The target is a dehydrogenase (DH) domain-containing protein from Actinomadura rubrisoli.

Target sequence: MGKGNEAGEAGMSERFDGSEHPHAYPLLYALGNALDRRGFTTSVGARAVTVARRGDVSLRTQTITCKPRPIDGDRLWFFDALGEPIAQADHVIDAAVIIAADLAPRDVATGGEL

Starting binder sequence: SESIAERLRRRLEEAAENYPGGVDEEDKRRALEKLIEFIKDAESPKELLERFEEAKDELLDEAENMNKLLIFIGHMFNVVDEFLDELEAEAQ

Folding the sequences together gives this model.
Amino acid sequence: MGKGNEAGEAGMSERFDGSEHPHAYPLLYALGNALDRRGFTTSVGARAVTVARRGDVSLRTQTITCKPRPIDGDRLWFFDALGEPIAQADHVIDAAVIIAADLAPRDVATGGEL
Amino acid sequence: SESIAERLRRRLEEAAENYPGGVDEEDKRRALEKLIEFIKDAESPKELLERFEEAKDELLDEAENMNKLLIFIGHMFNVVDEFLDELEAEAQ
Repeated sequence: MGKGNEAGEAGMSERFDGSEHPHAYPLLYALGNALDRRGFTTSVGARAVTVARRGDVSLRTQTITCKPRPIDGDRLWFFDALGEPIAQADHVIDAAVIIAADLAPRDVATGGEL
Repeated sequence: SESIAERLRRRLEEAAENYPGGVDEEDKRRALEKLIEFIKDAESPKELLERFEEAKDELLDEAENMNKLLIFIGHMFNVVDEFLDELEAEAQ
């Protein structure tokens, strides 16, 4: 189940088709920066960025990961805490906008009502 | 004999030259020069960190709506963070 050994492949799988940014951490850092400017507190780690709206008493958080997406040629994508894809990782501003909308206060988010 | 600021400048210039991403070369050069200008006279890790924090605000303002530049800047910021970690480890 999720405890797993690391992938342990022959090291060949870490080559990314998206080639512009071979490391996920710089992309997570860029996302954290974009979110910080949009009023969020961020904590950028090696494998994820944790995000919360600054001043939100509800303390809602989101954890965003950056990893290859197999059905997209192993191009790096941002994923939410549920493992759902958010955006290609080289579209950092688009990702930040989507994440900000997901963490909007409920009254403000009524425009996104189903 | 080489100052920490000169060591970081060379590391940044090398990383920027080897940067594989697509970013406008003029924007890339301007951002790199600005980052280097902020740090060039730092004489201690603490001073370097303070100047780096100021540089972040300036560079992020300039890249606010420039996706490719924002990613490049994130890469450069990571280089600085790794360098600062190395300095901290050396001081043990």

Every structure and every binding outcome described here is a computational prediction, not a laboratory measurement.

The first candidate carries Pro20Val/Lys68Gln/Leu70His/Asp81Glu and is predicted to leave binding about unchanged, so the starting design remains the running best. Pro20, in a loop, and Lys68, on helix 4, have no lasting contact with the target, and their replacements add only faint ones, to the target's His23 and Asp90. Leu70, on helix 4, rests against Val92. His70 reaches Ala30, Ala34, Val92 and Ile93 and hydrogen-bonds to the backbone of Ala30. Glu81 keeps Asp81's hydrogen bond to Tyr29. The wider contacts of His70 bring no predicted gain, and they do not show why.

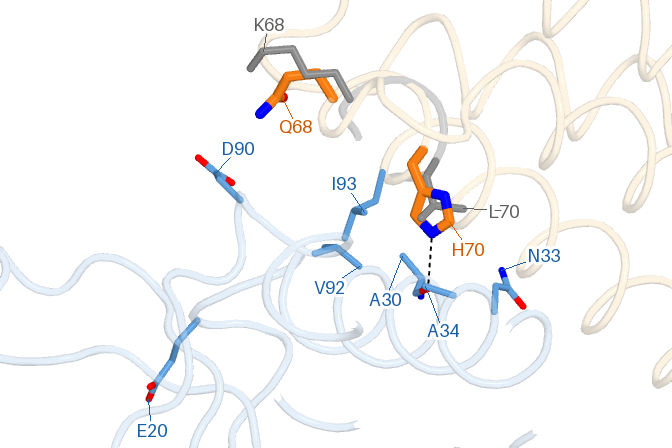
Close-up of Leu70His and Lys68Gln, with the old side chains gray, the new ones orange and target residues including Ala30, Val92 and Ile93 blue. Here and below, any dashes link polar atoms that lie close in one sampled model; the text goes by what most predictions agree on, which may be fewer bonds.

The next candidate, Glu64Arg/Met66Phe/Ile71Pro/Phe77Gly, is predicted to weaken binding, and the starting design stays in place. In that design, Glu64, in a loop, forms a salt bridge with the target's Arg37. On helix 4, Met66 lightly meets Ile93, Ile71 lies against Leu27, Asp90 and Val92, and Phe77 covers Tyr29. The model finds no reliable placement for the changed binder. Arg64 would set positive charge against positive Arg37, which may contribute, but the four replacements cannot be separated.

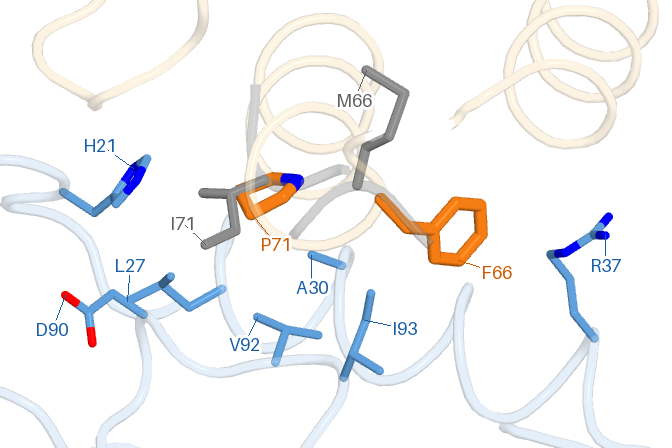
Close-up of Ile71Pro and Met66Phe, laid onto the earlier design's pose, with target residues including Leu27, Val92 and Ile93.

His75Arg, tested alone on the starting design, is predicted to weaken binding and is not kept. His75 sits on helix 4 against the target's Pro26. With arginine there, the prediction gives no dependable pose, so the new side chain's contacts are unknown. The loss belongs to this replacement, but the contacts do not explain it.

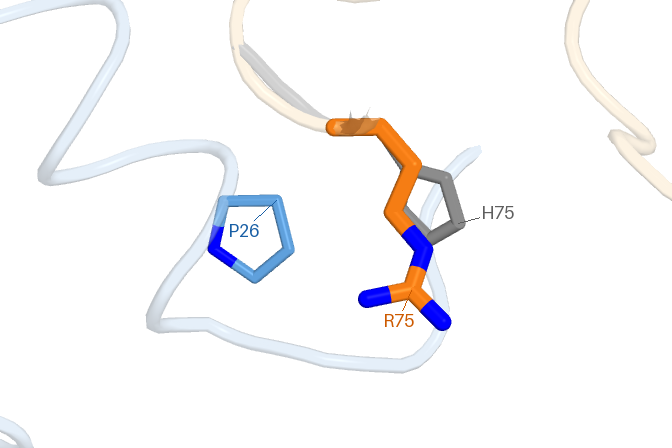
Close-up of His75Arg, laid onto the earlier design's pose, with the target's Pro26.

Ile71Leu, also a single replacement, is predicted to weaken binding, leaving the starting design as the running best. Ile71 on helix 4 touches Leu27, Asp90 and Val92 of the target. Leucine is equally greasy and equally large but branches at a different point, so the shape of the side chain probably matters here. The modelled pose is too uncertain to show which contacts are lost.

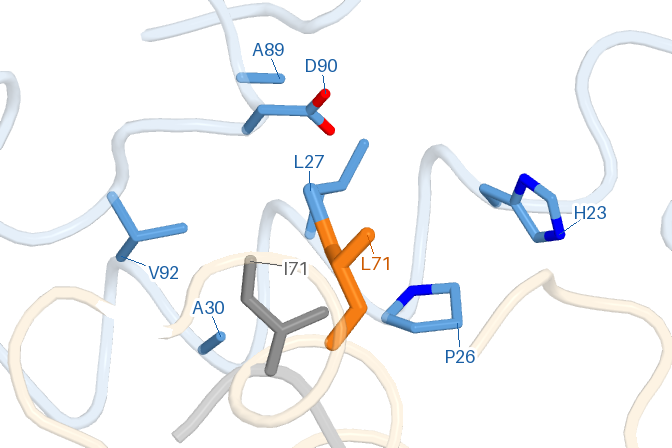
Close-up of Ile71Leu, with target residues including Leu27, Asp90 and Val92.

Tyr19Met/Leu70Phe/Asn78Phe/Asp81Pro is predicted to weaken binding, and none of the four replacements is carried forward. Tyr19, in a loop, has no lasting target contact. On helix 4, Leu70 meets Val92, Asn78 lies against Tyr25 and Tyr29, and Asp81 hydrogen-bonds to Tyr29. No trustworthy pose emerges for the candidate. Proline's side chain cannot replace the hydrogen bond of Asp81, a possible part of the loss, though the group hides each share.

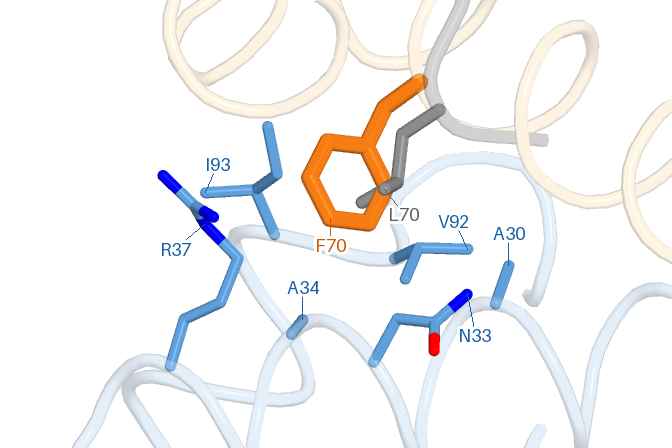
Close-up of Leu70Phe, with target residues including Ala30, Asn33, Val92 and Ile93.

Asp81Glu returns, this time alone, and is predicted to weaken binding, so aspartate stays. Asp81 hydrogen-bonds to the target's Tyr29 from helix 4. Glutamate has the same charge and a longer side chain, and in the first candidate it kept that bond. Here the pose is unreliable. The contacts do not explain why the same replacement looks harmless in company and costly alone.

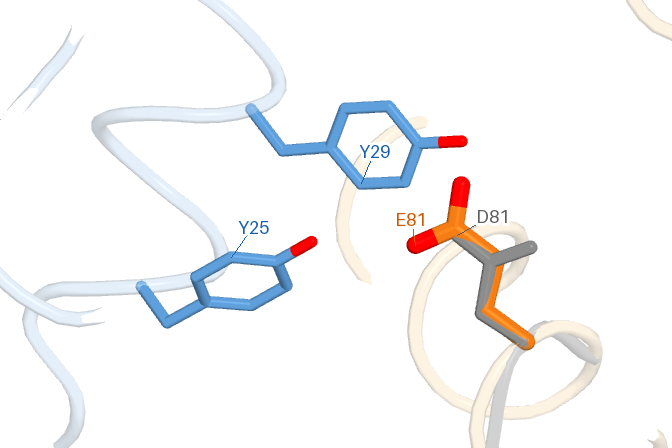
Close-up of Asp81Glu, laid onto the earlier design's pose, with the target's Tyr25 and Tyr29.

Leu49Lys/His75Arg/Phe77Lys is predicted to strengthen binding by a large margin, and all three replacements enter the running best. Residue 49, on helix 3, touches nothing on the target before or after. Arg75 only grazes Pro26, whereas Lys77 hydrogen-bonds to Tyr25 and lies along Tyr25 and Tyr29. The binder also shifts: Glu53 now hydrogen-bonds to Tyr29 and Lys56 to Asn33, while Leu70 loses Val92 and Asp81 loses its bond to Tyr29. Lys77 probably helps by pairing a polar group with the tyrosine, though the gain belongs to the set.

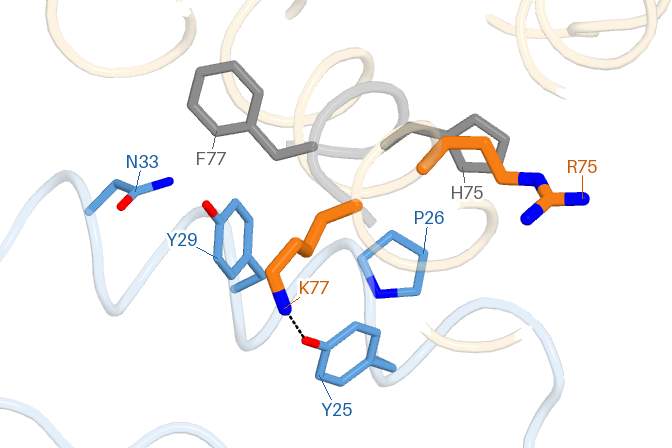
Close-up of Phe77Lys and His75Arg, with the target's Tyr25, Pro26, Tyr29 and Asn33.

On this new background, Asn78Gln alone is predicted to strengthen binding and is carried forward. Asn78, on helix 4, leans on the target's Tyr25. Glutamine keeps that contact and adds Pro26, probably because its side chain is longer. The gain comes despite losses at Asn67, which gives up its hydrogen bond to the backbone of Asp90 and its contact with Val92.

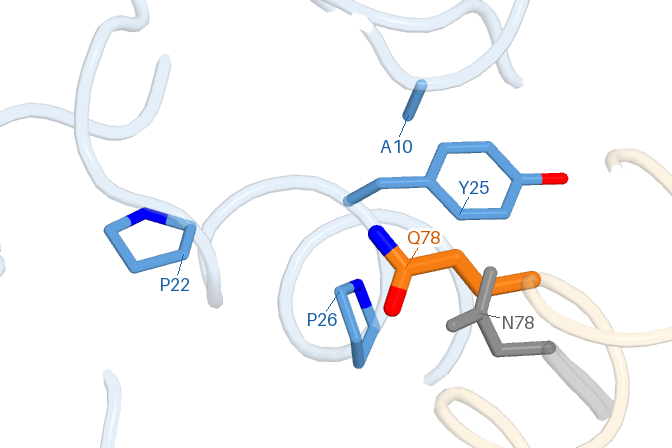
Close-up of Asn78Gln, with target residues including Pro22, Tyr25 and Pro26.

Gly22Asp/Arg51Lys/Met66Leu/Ile73Val is predicted to strengthen binding, and all four replacements join the running best. Residue 22, in a loop, and residue 51, on helix 3, have no lasting target contact in either version. On helix 4, Val73 keeps the slight touch of Ile73 on Tyr29, while Leu66 gains a contact with Ile93 that Met66 lacks. Elsewhere, Asn67 recovers its bond to the backbone of Asp90 and its contact with Val92, and the backbone of Leu60 hydrogen-bonds to Arg37. Arg75 loses its contact with Pro26. Leu66 suits greasy Ile93, but its share of the gain is not isolated.

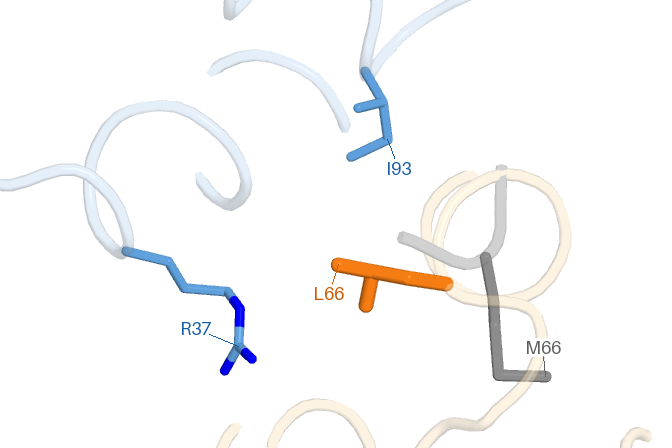
Close-up of Met66Leu, with the target's Arg37 and Ile93.

Lys56Ile/Leu66Glu/Asn67Asp/Asp81Tyr is predicted to weaken binding greatly, and the running best is unchanged. Lys56, on helix 3, loses its hydrogen bond to Asn33, and Ile56 only brushes Tyr29. On helix 4, Glu66 no longer holds Ile93, Asp67 drops the bonds Asn67 makes to the backbone of Asp90, Val92 and Ile93, and Tyr81 trades a hydrogen bond to Tyr25 for contact with Met12. The pose shifts, and Phe52 and Glu53 lose Tyr29. New contacts to Pro26 and Phe16 do not make up for this. A charged Glu66 is probably a poor partner for Ile93, but the blame is shared.

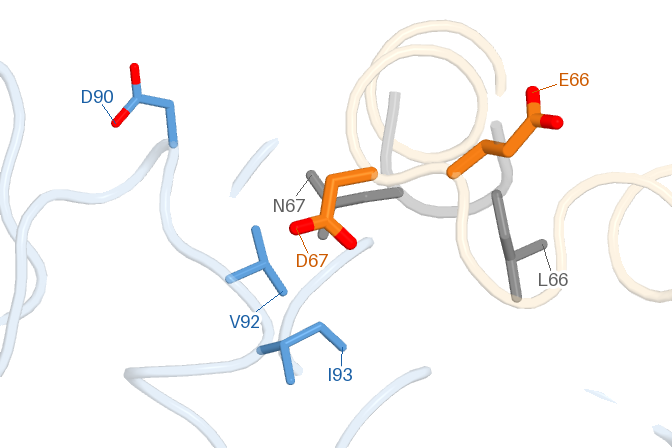
Close-up of Asn67Asp and Leu66Glu, with the old binder laid onto the new pose and the target's Asp90, Val92 and Ile93.

Asn67Leu/Leu70Gln/Gly74Ala is predicted to weaken binding greatly and is set aside. All three positions lie on helix 4. Asn67 bonds to the backbone of Asp90, Val92 and Ile93, Leu70 touches Ala30, Asn33 and Ile93, and Gly74 lightly meets Pro26 and Tyr29. The candidate has no dependable pose. Leucine's side chain cannot hydrogen-bond, so the loss of Asn67 is a likely contributor, though not an isolated one.

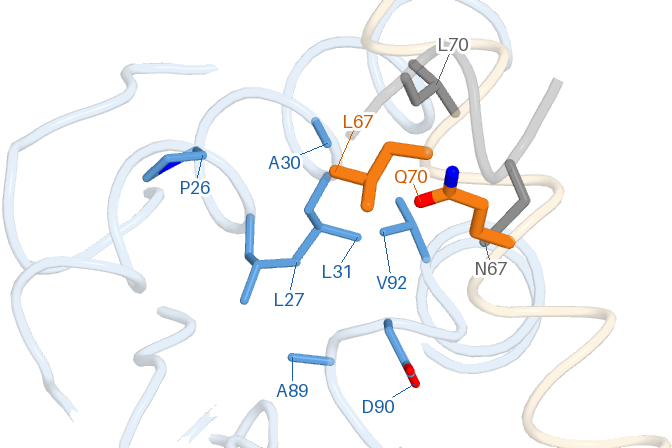
Close-up of Asn67Leu and Leu70Gln, laid onto the earlier design's pose, with target residues including Ala30, Asp90 and Val92.

Phe52Met/Leu70Met/Gly74Phe/Glu82Asp is predicted to weaken binding greatly, so the running best stands. Phe52, on helix 3, lies against the target's Tyr29. On helix 4, Leu70 meets Ala30, Asn33 and Ile93, Gly74 just reaches Pro26 and Tyr29, and Glu82 has no lasting contact. The model cannot place this binder reliably. Phenylalanine is far larger than glycine and may crowd position 74, but the other replacements could matter as much.

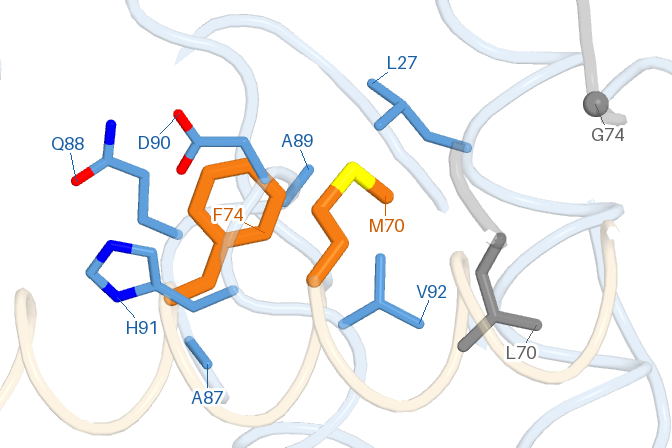
Close-up of Leu70Met and Gly74Phe, laid onto the earlier design's pose, with target residues including Leu27, Asp90 and Val92.

Leu70Phe/Val73Thr/Lys77Leu/Glu82Asn is predicted to weaken binding greatly, and nothing is carried forward. On helix 4, Phe70 keeps the contacts of Leu70 and adds Ala34 and Val92. Thr73 loses a faint touch on Tyr29, residue 82 stays clear of the target, and Leu77 keeps Tyr29 but loses Tyr25 and its hydrogen bond. In the shifted pose Glu64 gains a salt bridge with Arg37, while Phe52 and Glu53 lose Tyr29 and Lys56 loses its bond to Asn33. Leucine's inability to hydrogen-bond to Tyr25 may be part of the cause.

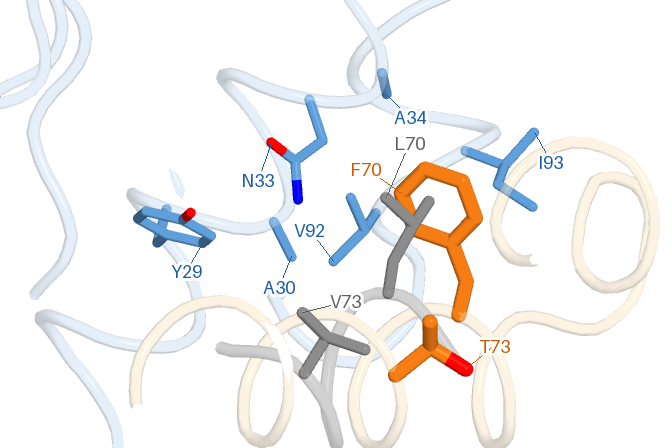
Close-up of Leu70Phe and Val73Thr, with target residues including Tyr29, Ala30, Val92 and Ile93.

Lys77Ile, made alone, is predicted to weaken binding greatly, and lysine remains. From helix 4, Lys77 hydrogen-bonds to the target's Tyr25 and also lies against Tyr29. Isoleucine cannot form that bond, which probably accounts for some of the loss. The pose is unreliable, so its remaining contacts cannot be judged.

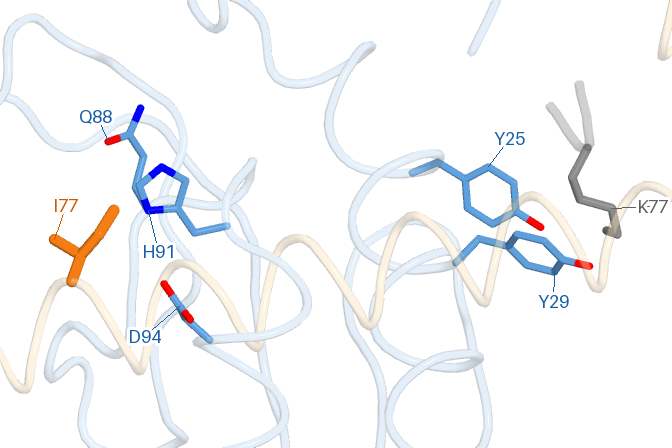
Close-up of Lys77Ile, laid onto the earlier design's pose, with target residues including Tyr25 and Tyr29.

Lys56Ser/Leu60Gln/Arg75Ile is predicted to weaken binding greatly, and the running best holds. On helix 3, Lys56 hydrogen-bonds to Asn33, and Leu60 touches Asn33 and Arg37, with its backbone bonding to Arg37. Arg75, on helix 4, merely grazes Pro26. The prediction offers no firm pose. Serine is much shorter than lysine and may fail to reach Asn33, but no single replacement can be blamed.

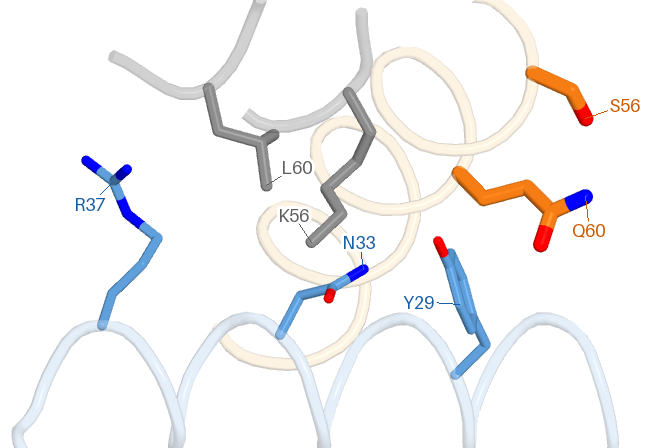
Close-up of Leu60Gln and Lys56Ser, laid onto the earlier design's pose, with the target's Tyr29, Asn33 and Arg37.

Ile71Val is a single replacement on helix 4, and it is predicted to weaken binding greatly, so isoleucine stays. Ile71 meets Leu27, Asp90 and Val92 of the target. Valine is slightly smaller and may fill the space less well, while the earlier loss with equally large leucine suggests that size alone is not enough. No reliable pose shows the new contacts.

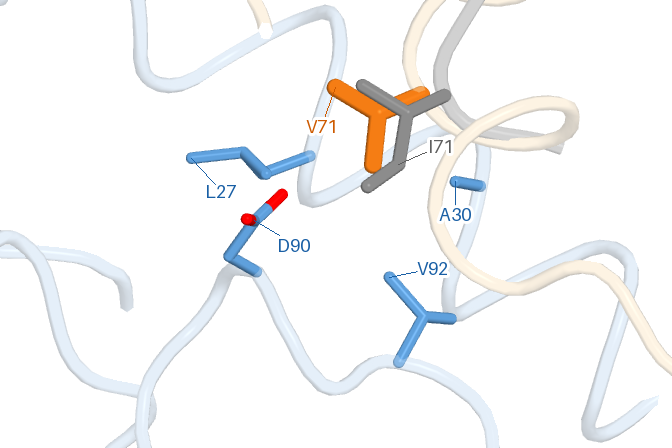
Close-up of Ile71Val, with the target's Leu27, Ala30, Asp90 and Val92.

Leu66Ser/Ile71Asn/Arg75Lys/Glu82Ile is predicted to weaken binding greatly and leaves the running best as it was. All four positions are on helix 4. Ser66 keeps only a trace of the contact with Ile93, and Asn71 only light touches on Leu27, Ala30, Asp90 and Val92. Lys75 grazes Pro26 as Arg75 does, and residue 82 remains without a lasting contact. As the pose shifts, Asn67 loses its bond to the backbone of Asp90 and its contact with Val92, and Leu70 loses Ala30. Small or polar side chains probably suit greasy Ile93 and Val92 poorly.

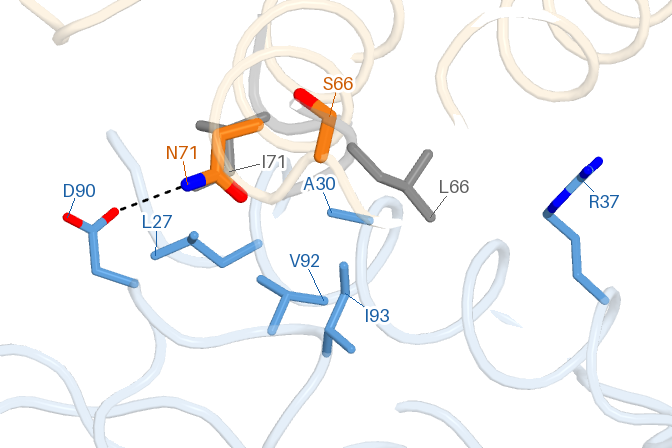
Close-up of Ile71Asn and Leu66Ser, with target residues including Leu27, Asp90, Val92 and Ile93.

Asp61Arg/Leu66Ala/Leu70Ile/Ile71Arg is predicted to weaken binding greatly, and the running best is kept. Asp61, on helix 3, forms a salt bridge with the target's Arg37. On helix 4, Leu66 meets Ile93, Leu70 meets Ala30, Asn33 and Ile93, and Ile71 meets Leu27, Asp90 and Val92. The changed binder has no dependable pose. Arg61 would replace attraction to Arg37 with repulsion, a likely contributor among four.

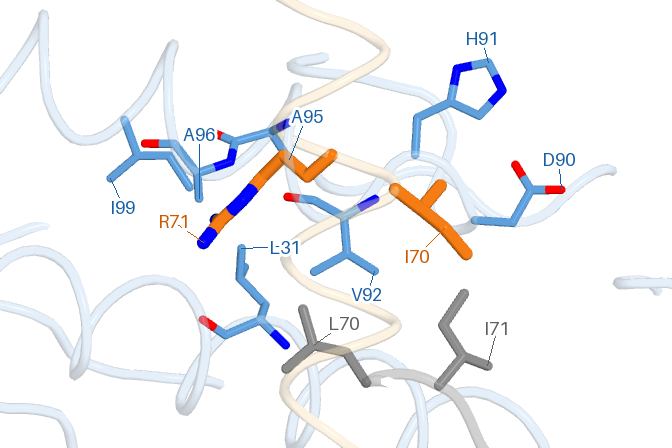
Close-up of Ile71Arg and Leu70Ile, laid onto the earlier design's pose, with target residues including Asp90, His91 and Val92.

Arg75Leu, alone on helix 4, is predicted to leave binding about unchanged, and arginine is retained. Both side chains only graze the target's Pro26. With so little contact in either version, the even result is unsurprising, and the positive charge of Arg75 seems to matter little in this background.

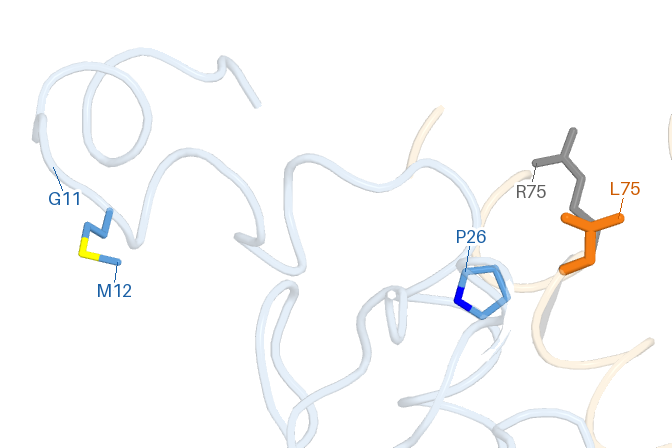
Close-up of Arg75Leu, with the target's Gly11, Met12 and Pro26.

The overall best design is therefore the running best formed by Gly22Asp/Arg51Lys/Met66Leu/Ile73Val on top of the earlier gains, and it is predicted to bind far more strongly than the starting design.

Final binder sequence: SESIAERLRRRLEEAAENYPGDVDEEDKRRALEKLIEFIKDAESPKELKEKFEEAKDELLDEAENLNKLLIFVGRMKQVVDEFLDELEAEAQ

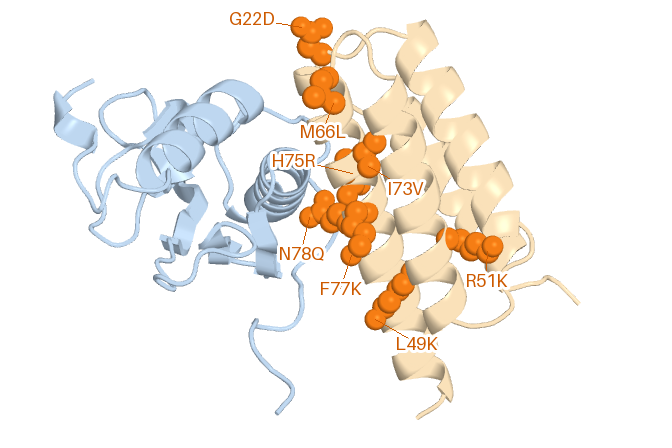
The whole final complex, with the target pale blue, the binder pale orange and the side chains that differ from the start shown as orange spheres.

The predictions favor a binder that meets this target with two helices, each side chain matched to its neighbor. The clearest lessons come from single replacements. Position 71 wants isoleucine against Leu27, Asp90 and Val92, since even leucine and valine are predicted to cost binding. Position 77 wants lysine, which can hydrogen-bond to Tyr25 while lying along Tyr29; isoleucine loses heavily. Position 78 favors glutamine over asparagine, with contacts to Tyr25 and Pro26. Position 81 favors aspartate, although glutamate looks harmless in one group. Position 75 is more forgiving: leucine matches arginine in the final background, though arginine alone weakens the starting design.

Other lessons are less certain because the replacements came in groups. Asn67 appears valuable for its side-chain bonds to the backbone of Asp90, Val92 and Ile93, and neither aspartate nor leucine appears in a successful candidate. Leucine at 66 suits Ile93, while glutamate, serine and alanine appear only in losing groups. Leucine at 70 is a sound default beside Ala30, Asn33 and Ile93. On helix 3, the predictions favor keeping Phe52 and Glu53 near Tyr29, Lys56 on Asn33, Leu60 beside Asn33 and Arg37, and a negative Asp61 facing Arg37. What to avoid follows from this: positive charge facing Arg37, polar or charged side chains against Val92 and Ile93, and purely greasy ones where Tyr25 or the backbone near Val92 offers a hydrogen bond.